# Nanobody design against aminoacyl carrier protein 2

The landmark of this site is the serine of an Asp-Ser-Leu motif, where carrier proteins typically receive their phosphopantetheine arm. The target is aminoacyl carrier protein 2 from Candidatus Venteria ishoeyi, and the binder is a nanobody (VHH). All structures and binding changes here are computed by a model, not measured.

Target sequence: MSFNQTEIQTQVNQILASFIQKATGWEGELDPETSLINGGLIDSLSLVNVVVALQQNFSIEIGIPEITLENFDTLNAIYQMIENKLGVGCAVCEFSFF

Starting nanobody: QVQLQESGGGLVQAGGSLRLSCAASGSISSINSMGWYRQAPGKQRELVAAIFSDGKTLYANSVKGRFTISRDNAANTVYLQMNSLKPEDTAVYYCNVVNQRTIFQSEDYWGQGTQVTVSS

In silico complex, binder last:
Amino acid sequence: MSFNQTEIQTQVNQILASFIQKATGWEGELDPETSLINGGLIDSLSLVNVVVALQQNFSIEIGIPEITLENFDTLNAIYQMIENKLGVGCAVCEFSFF
Amino acid sequence: QVQLQESGGGLVQAGGSLRLSCAASGSISSINSMGWYRQAPGKQRELVAAIFSDGKTLYANSVKGRFTISRDNAANTVYLQMNSLKPEDTAVYYCNVVNQRTIFQSEDYWGQGTQVTVSS
């Protein structure tokens, strides 16, 4: 099954939203830079289940060394990790001059 | 290891204001977020507002524009300024502190709760 960036981000959002709603009652969209783990929106048990859900949904393997705050503390970090594993998109391929 | 002391709840008329505070003490060297949840009878506890160590904030849609969360890092104290209160805001409000040590070990601390009652 192939995924584009929009599909990846939508599906990551759906998976994370279910865990966050269960833990916090939050039903809105999160800013992709909102801290999920350091902010207490997902805990260590939920993170294990999030990893399993992501592996099953995208048919990928996420090794223990990849389970880091750098990769999992925000939605943007999760998008980037999944996109890299699937070979989809490049977060820095478009360079903006500001 | 972390003790939380909440204050500022009470009874107020609709349209009024309250300010909640929660002071954290004890083993507090690495607090990553502080915030407030609330629970009305028969309802799930819900996140009201949170403030993270980098200064970012999160608000429930139902309180956006009316409530302001702030943090005094030197005092390890979080505040919730609640303006334009509505009867729907009636709930027990709980302070929450998250003390993250590693990605696999986190410590969540909760206050005992303070009642906020908004009469019409």

Numbering runs sequentially along each chain and follows no antibody scheme. In the starting model, the nanobody's CDR3 reaches the landmark serine, target Ser44, through the backbone of Phe104, while its Ile103 lies among target Ile37, Leu47, Ile67, Thr68 and Leu69. CDR1 and CDR2 cover target loops from Trp26 to Leu41, and the framework meets target Thr24. Each variant is built on and compared with the parent sequence, meaning the best design up to that point.

1. Ser53Asp/Lys56Arg/Ser106Gln is predicted to stabilize the complex. In CDR2, Lys56 only grazes target Glu33, whereas arginine rests against it and forms a salt bridge with target Asp31. In CDR3, the longer Gln106 hydrogen bonds to the backbone of target Ile37 and Ile42 and lies against Asp43, where serine merely brushed Ser44. Position 53 makes no lasting contact either way. Both longer side chains plausibly help, and all three substitutions enter the parent sequence.

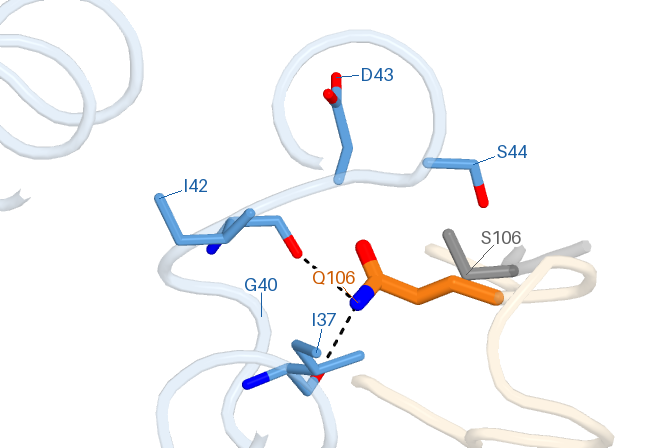
Ser106Gln beside target Ile37, Ile42, Asp43 and Ser44, with the old side chain gray, the new one orange and target residues blue. Dashes in these pictures mark polar contacts in a single prediction; the text goes by what most predictions agree on, which may be fewer bonds.

2. With Gln100Ser, predicted binding is stronger. Glutamine at this CDR3 position leans on target Ile37 and Asn38, while serine stays against Asn38 and hydrogen bonds to it. A short polar side chain seems to fit this spot better, and Ser100 is kept.

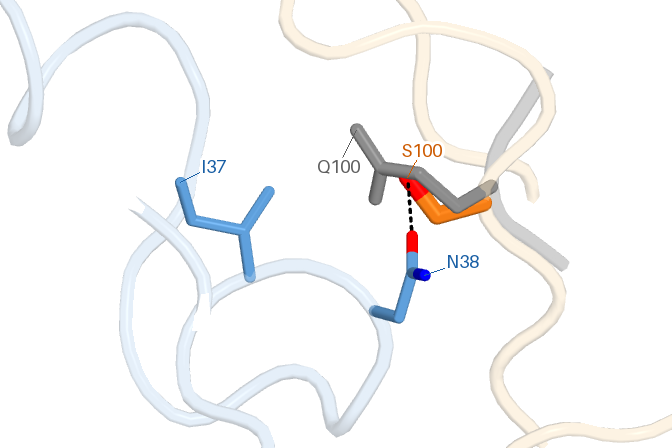
Gln100Ser with target Ile37 and Asn38.

3. Asn32Asp/Arg56Trp/Val98Thr is predicted to destabilize the complex greatly. The model finds no reliable pose, so the new contacts are unknown. In the parent sequence, Asn32 in CDR1 touches target Asn38, and Val98 in CDR3 covers target Gly40. Tryptophan cannot replace the salt bridge from Arg56 to target Asp31, which is one possible cause.

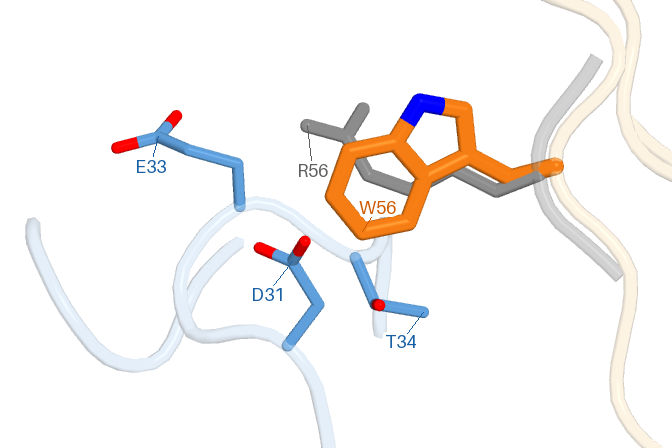
Arg56Trp laid onto the parent pose, near target Asp31, Glu33 and Thr34.

4. Tyr59Phe/Ser100Leu/Ile103Arg gives much weaker predicted binding, with no dependable pose. Leucine lacks the hydroxyl that Ser100 offers target Asn38, and arginine brings a charge to the largely hydrophobic patch around binder position 103. Tyr59 in CDR2 bonds to target Trp26 through its backbone, which phenylalanine could also do, so the other two substitutions are likelier culprits.

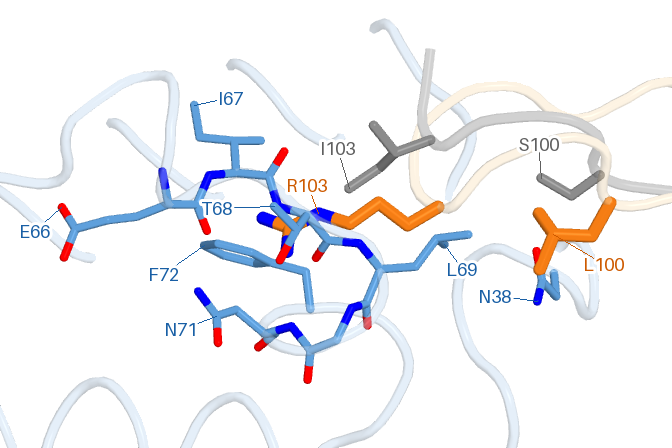
Ile103Arg and Ser100Leu laid onto the parent pose, with target Asn38 and the stretch from Glu66 to Phe72.

5. For Asn32Asp/Arg56Asn/Ser100Asp, predicted binding is far weaker, and the binder cannot be placed with confidence. The variant removes the positive charge facing target Asp31 and Glu33 and puts carboxylates at both positions that flank target Asn38. That shift probably suits an acidic target poorly.

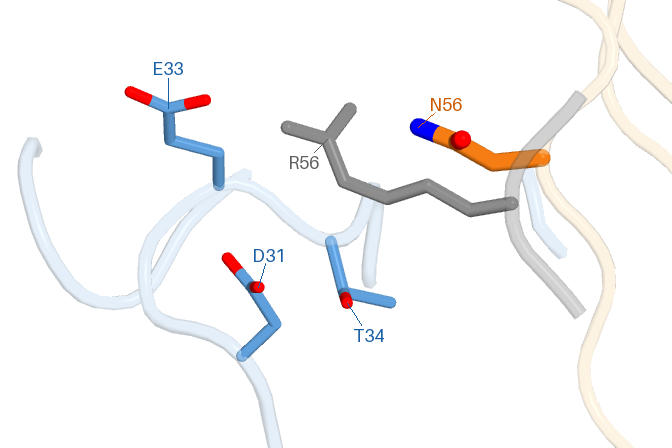
Arg56Asn with target Asp31, Glu33 and Thr34.

6. Asn32Gln/Ile103Val/Phe104Tyr is predicted to destabilize the complex severely, leaving no trustworthy pose despite the conservative chemistry. Glutamine lengthens the side chain beside target Asn38, valine shortens the one in the hydrophobic patch, and tyrosine adds a hydroxyl to the ring against target Ile67. Which matters most is unclear.

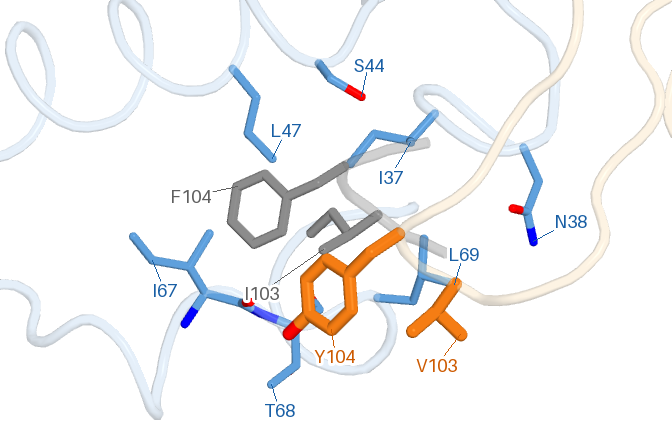
Ile103Val and Phe104Tyr laid onto the parent pose, near target Ile37, Ser44, Leu47, Ile67 and Leu69.

7. Arg56Leu makes predicted binding much weaker. Leucine cannot pair with target Asp31 and is a poor neighbor for Glu33, and no reliable pose remains. This lone substitution suggests that losing the charge at position 56 could suffice to explain variants 3 and 5.

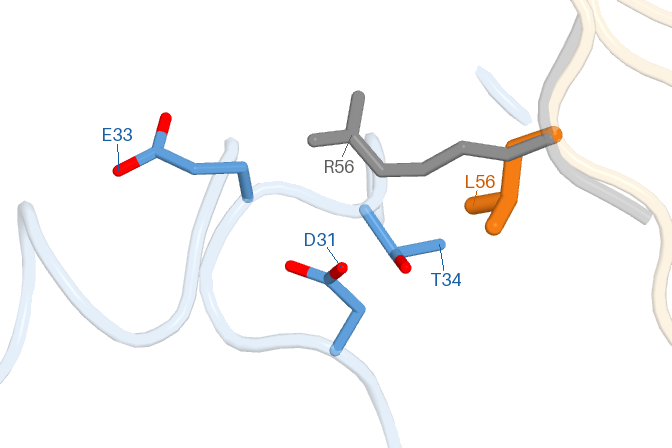
Arg56Leu laid onto the parent pose, facing target Asp31, Glu33 and Thr34.

8. Asp108Arg is predicted to stabilize the complex. Aspartate at this CDR3 position has no lasting target contact, but arginine reaches target Gly40, lying against it and hydrogen bonding to its backbone. Reversing the charge may also help near an acidic surface. Although the backbone bond from binder Phe104 to target Ser44 disappears, Arg108 joins the parent sequence.

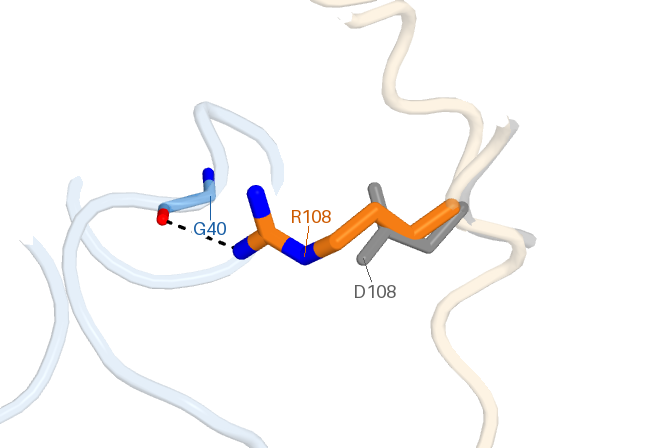
Asp108Arg with target Gly40.

9. With Asn32Tyr/Phe52His/Phe104Gly, predicted binding is far weaker. Tyr32 still touches target Asn38. However, Phe52 in CDR2 covers target Thr34, Gly39 and Leu41, and histidine only skims that loop, while Gly104 gives up the contact with target Ile67. The binder also loses the Arg56 salt bridge and the Tyr59 backbone bond, suggesting that CDR2 loosens as a whole.

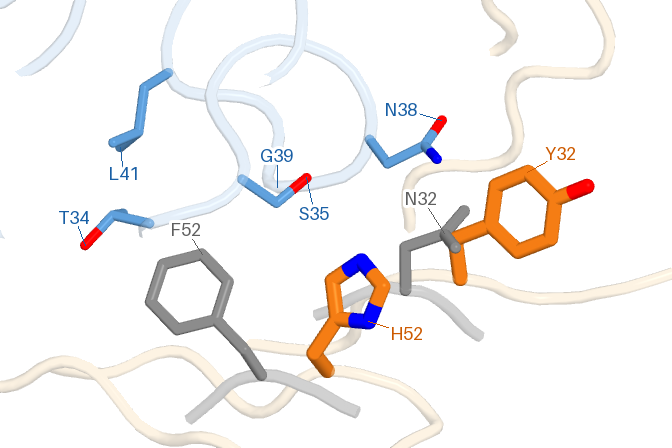
Phe52His and Asn32Tyr with target Thr34, Ser35, Asn38, Gly39 and Leu41.

10. Phe52Arg/Tyr59Trp/Ser100Met is predicted to destabilize the complex markedly. Arg52 hydrogen bonds to target Ser35 and forms a salt bridge with Asp73, and Met100 spreads over target Ile37, Asn38 and Leu69. Yet the phenylalanine's contacts are gone, Trp59 hardly reaches target Trp26, and Arg56 loses target Asp31. The new interactions apparently do not make up for the old ones.

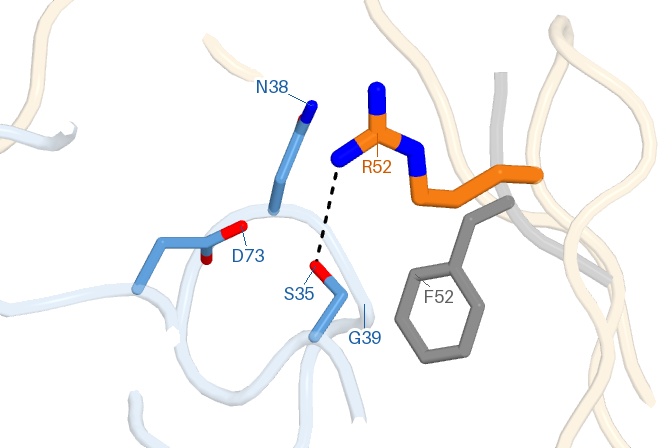
Phe52Arg near target Ser35, Asn38, Gly39 and Asp73, with the old binder laid onto the new pose.

11. Asn99Ile/Thr102Ser/Gln105Glu gives stronger predicted binding. None of the new CDR3 residues holds a contact with the target, and of the old ones Thr102 just brushes target Leu69 and Gln105 target Ser44. Elsewhere, Ser100 recovers a hydrogen bond to target Asn38 that had lapsed, and Val98 leaves target Gly39. The contacts do not clearly explain the gain, which may come from loop shape. All three substitutions are carried forward.

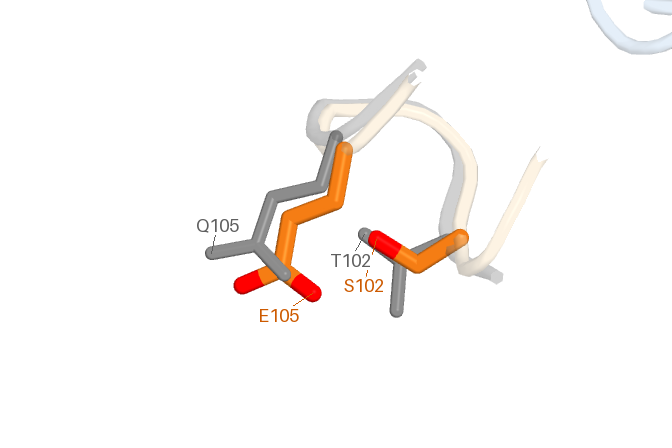
Gln105Glu and Thr102Ser, with no target residue close enough to be drawn.

12. Ser100Thr leaves predicted binding essentially unchanged. Threonine stays against target Asn38, and the hydrogen bonding now goes to the backbone of target Ile37 and Asn38. Either small hydroxyl side chain appears to serve, and the parent sequence keeps serine.

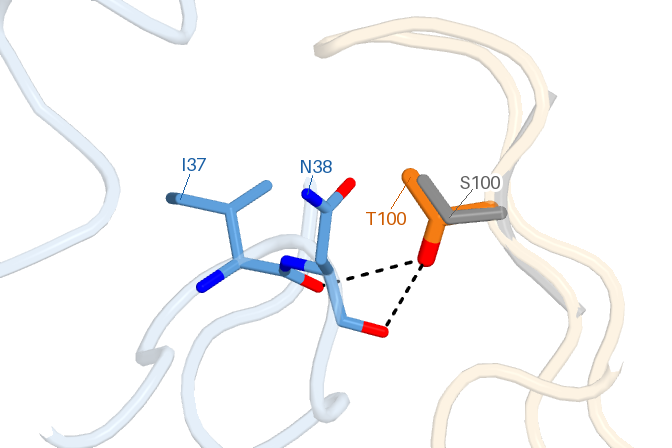
Ser100Thr with target Ile37 and Asn38.

13. Under Ser100Thr/Ile103Val/Arg108Val, predicted binding is weaker. Val103 keeps most of the hydrophobic patch and makes a backbone bond to target Ser44 but no longer reaches target Ile37, and Val108 loses target Gly40 entirely. Since Thr100 is neutral alone, the cost probably lies with one or both valines.

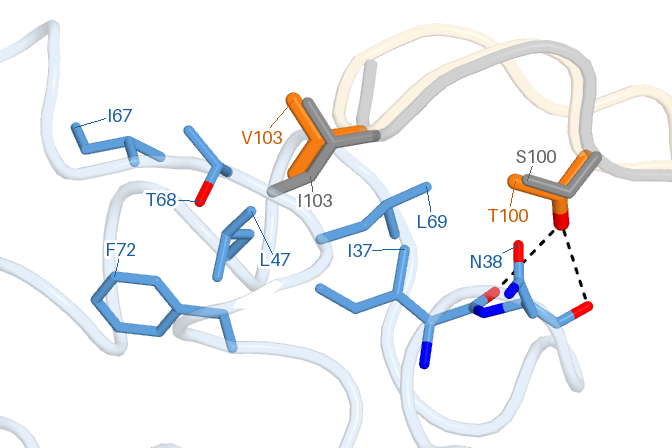
Ile103Val and Ser100Thr with target Ile37, Asn38, Leu47, Ile67 and Leu69.

14. Phe52Ile is predicted to destabilize the complex substantially. Isoleucine touches target Ser35 and Gly39 but gives up Thr34 and Leu41. Binder Arg56 also trades its salt bridge for a hydrogen bond to the backbone of target Glu33. As with histidine and arginine at position 52, the salt bridge goes when the phenyl ring does, so the ring may help seat CDR2.

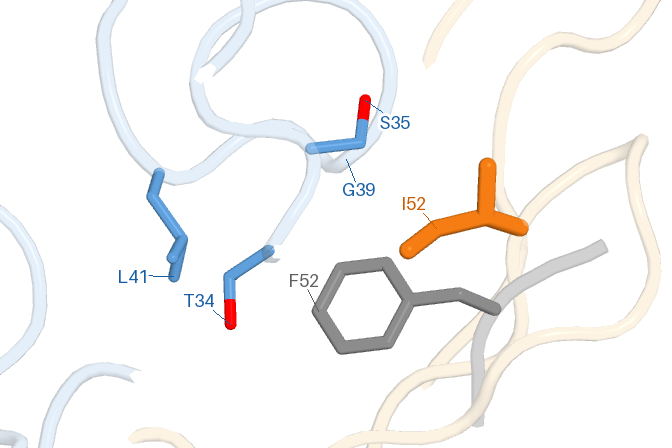
Phe52Ile with target Thr34, Ser35, Gly39 and Leu41.

15. Asn32Glu/Ile103Leu/Phe104Leu results in much weaker predicted binding. Glu32 and Leu103 touch the same target residues as their predecessors, while Leu104 loses target Ile67 and only grazes Ser44. The missing ring is the visible change, though the added negative charge or the different branching at position 103 may contribute.

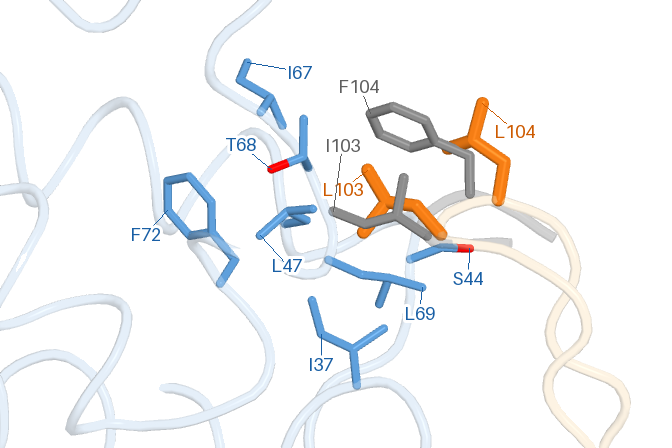
Ile103Leu and Phe104Leu near target Ile37, Ser44, Leu47, Ile67 and Leu69.

16. Gln106Tyr is predicted to destabilize the complex sharply. Tyrosine still lies against target Asp43, but the hydrogen bonds to the backbone of target Ile37 and Ile42 vanish. This position seems to need the slender, flexible amide more than it needs bulk.

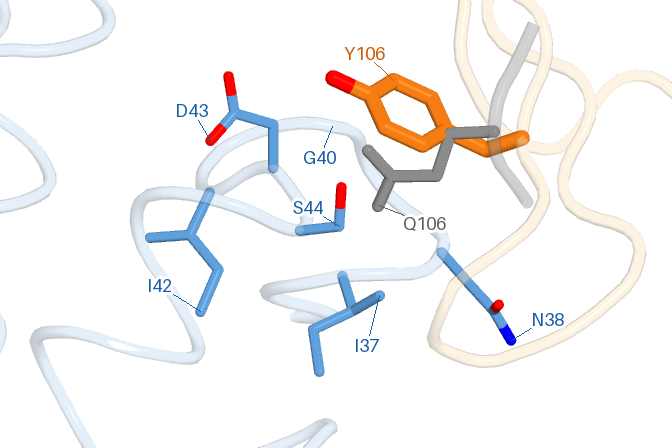
Gln106Tyr with target Ile37, Ile42, Asp43 and Ser44.

17. With Ser33Thr/Arg56Tyr/Ile103Trp, predicted binding is far weaker. Thr33 in CDR1 preserves serine's hydrogen bond to the backbone of target Gly39. Tyr56 rests on target Asp31 and Thr34 without a salt bridge. Trp103 keeps target Ile67, Thr68 and Leu69 but loses Ile37 and Leu47, and binder Phe104 comes off target Ile67. Both the lost charge and the oversized ring are plausible causes.

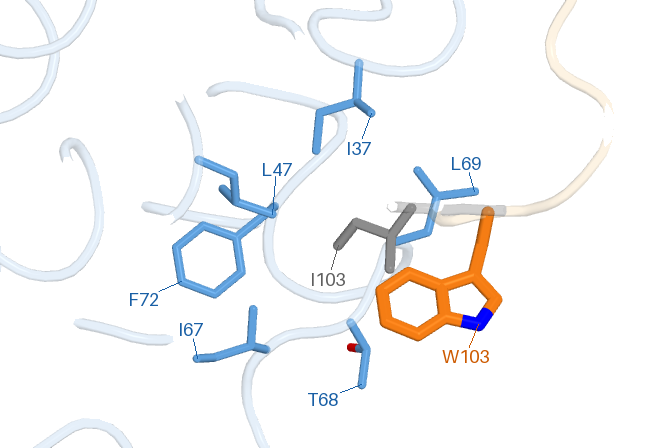
Ile103Trp with target Ile37, Leu47, Ile67, Leu69 and Phe72.

The best design overall is variant 11, which differs from the start by Ser53Asp/Lys56Arg/Asn99Ile/Gln100Ser/Thr102Ser/Gln105Glu/Ser106Gln/Asp108Arg. Its predicted binding is far stronger than that of the starting nanobody, and its interface is modelled with confidence.

Final nanobody: QVQLQESGGGLVQAGGSLRLSCAASGSISSINSMGWYRQAPGKQRELVAAIFDDGRTLYANSVKGRFTISRDNAANTVYLQMNSLKPEDTAVYYCNVVISRSIFEQERYWGQGTQVTVSS

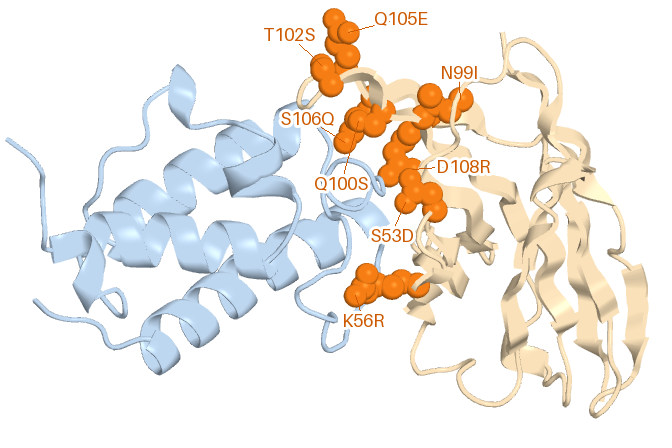
The whole final complex, with the target pale blue, the binder pale orange and side chains that differ from the start as orange spheres.

In CDR2, the predictions favor a phenyl ring at position 52 over target Thr34, Gly39 and Leu41, together with arginine at 56 facing target Asp31 and Glu33. In CDR3, they favor serine or threonine at 100 beside target Asn38, glutamine at 106 for the backbone of target Ile37 and Ile42, and arginine at 108 for target Gly40. Ile103 and Phe104 appear to suit the hydrophobic patch around target Ile67, and Asn32 its place by target Asn38, though these are only ever changed alongside other residues. Ser33, Leu58 and the framework complete the interface at target Gly39, Trp26 and Thr24.

The predictions argue most clearly against an uncharged residue at 56, replacing the ring at 52, and tyrosine at 106. Charge or extra bulk at 103 and loss of the ring at 104 also look unfavorable, on less direct evidence.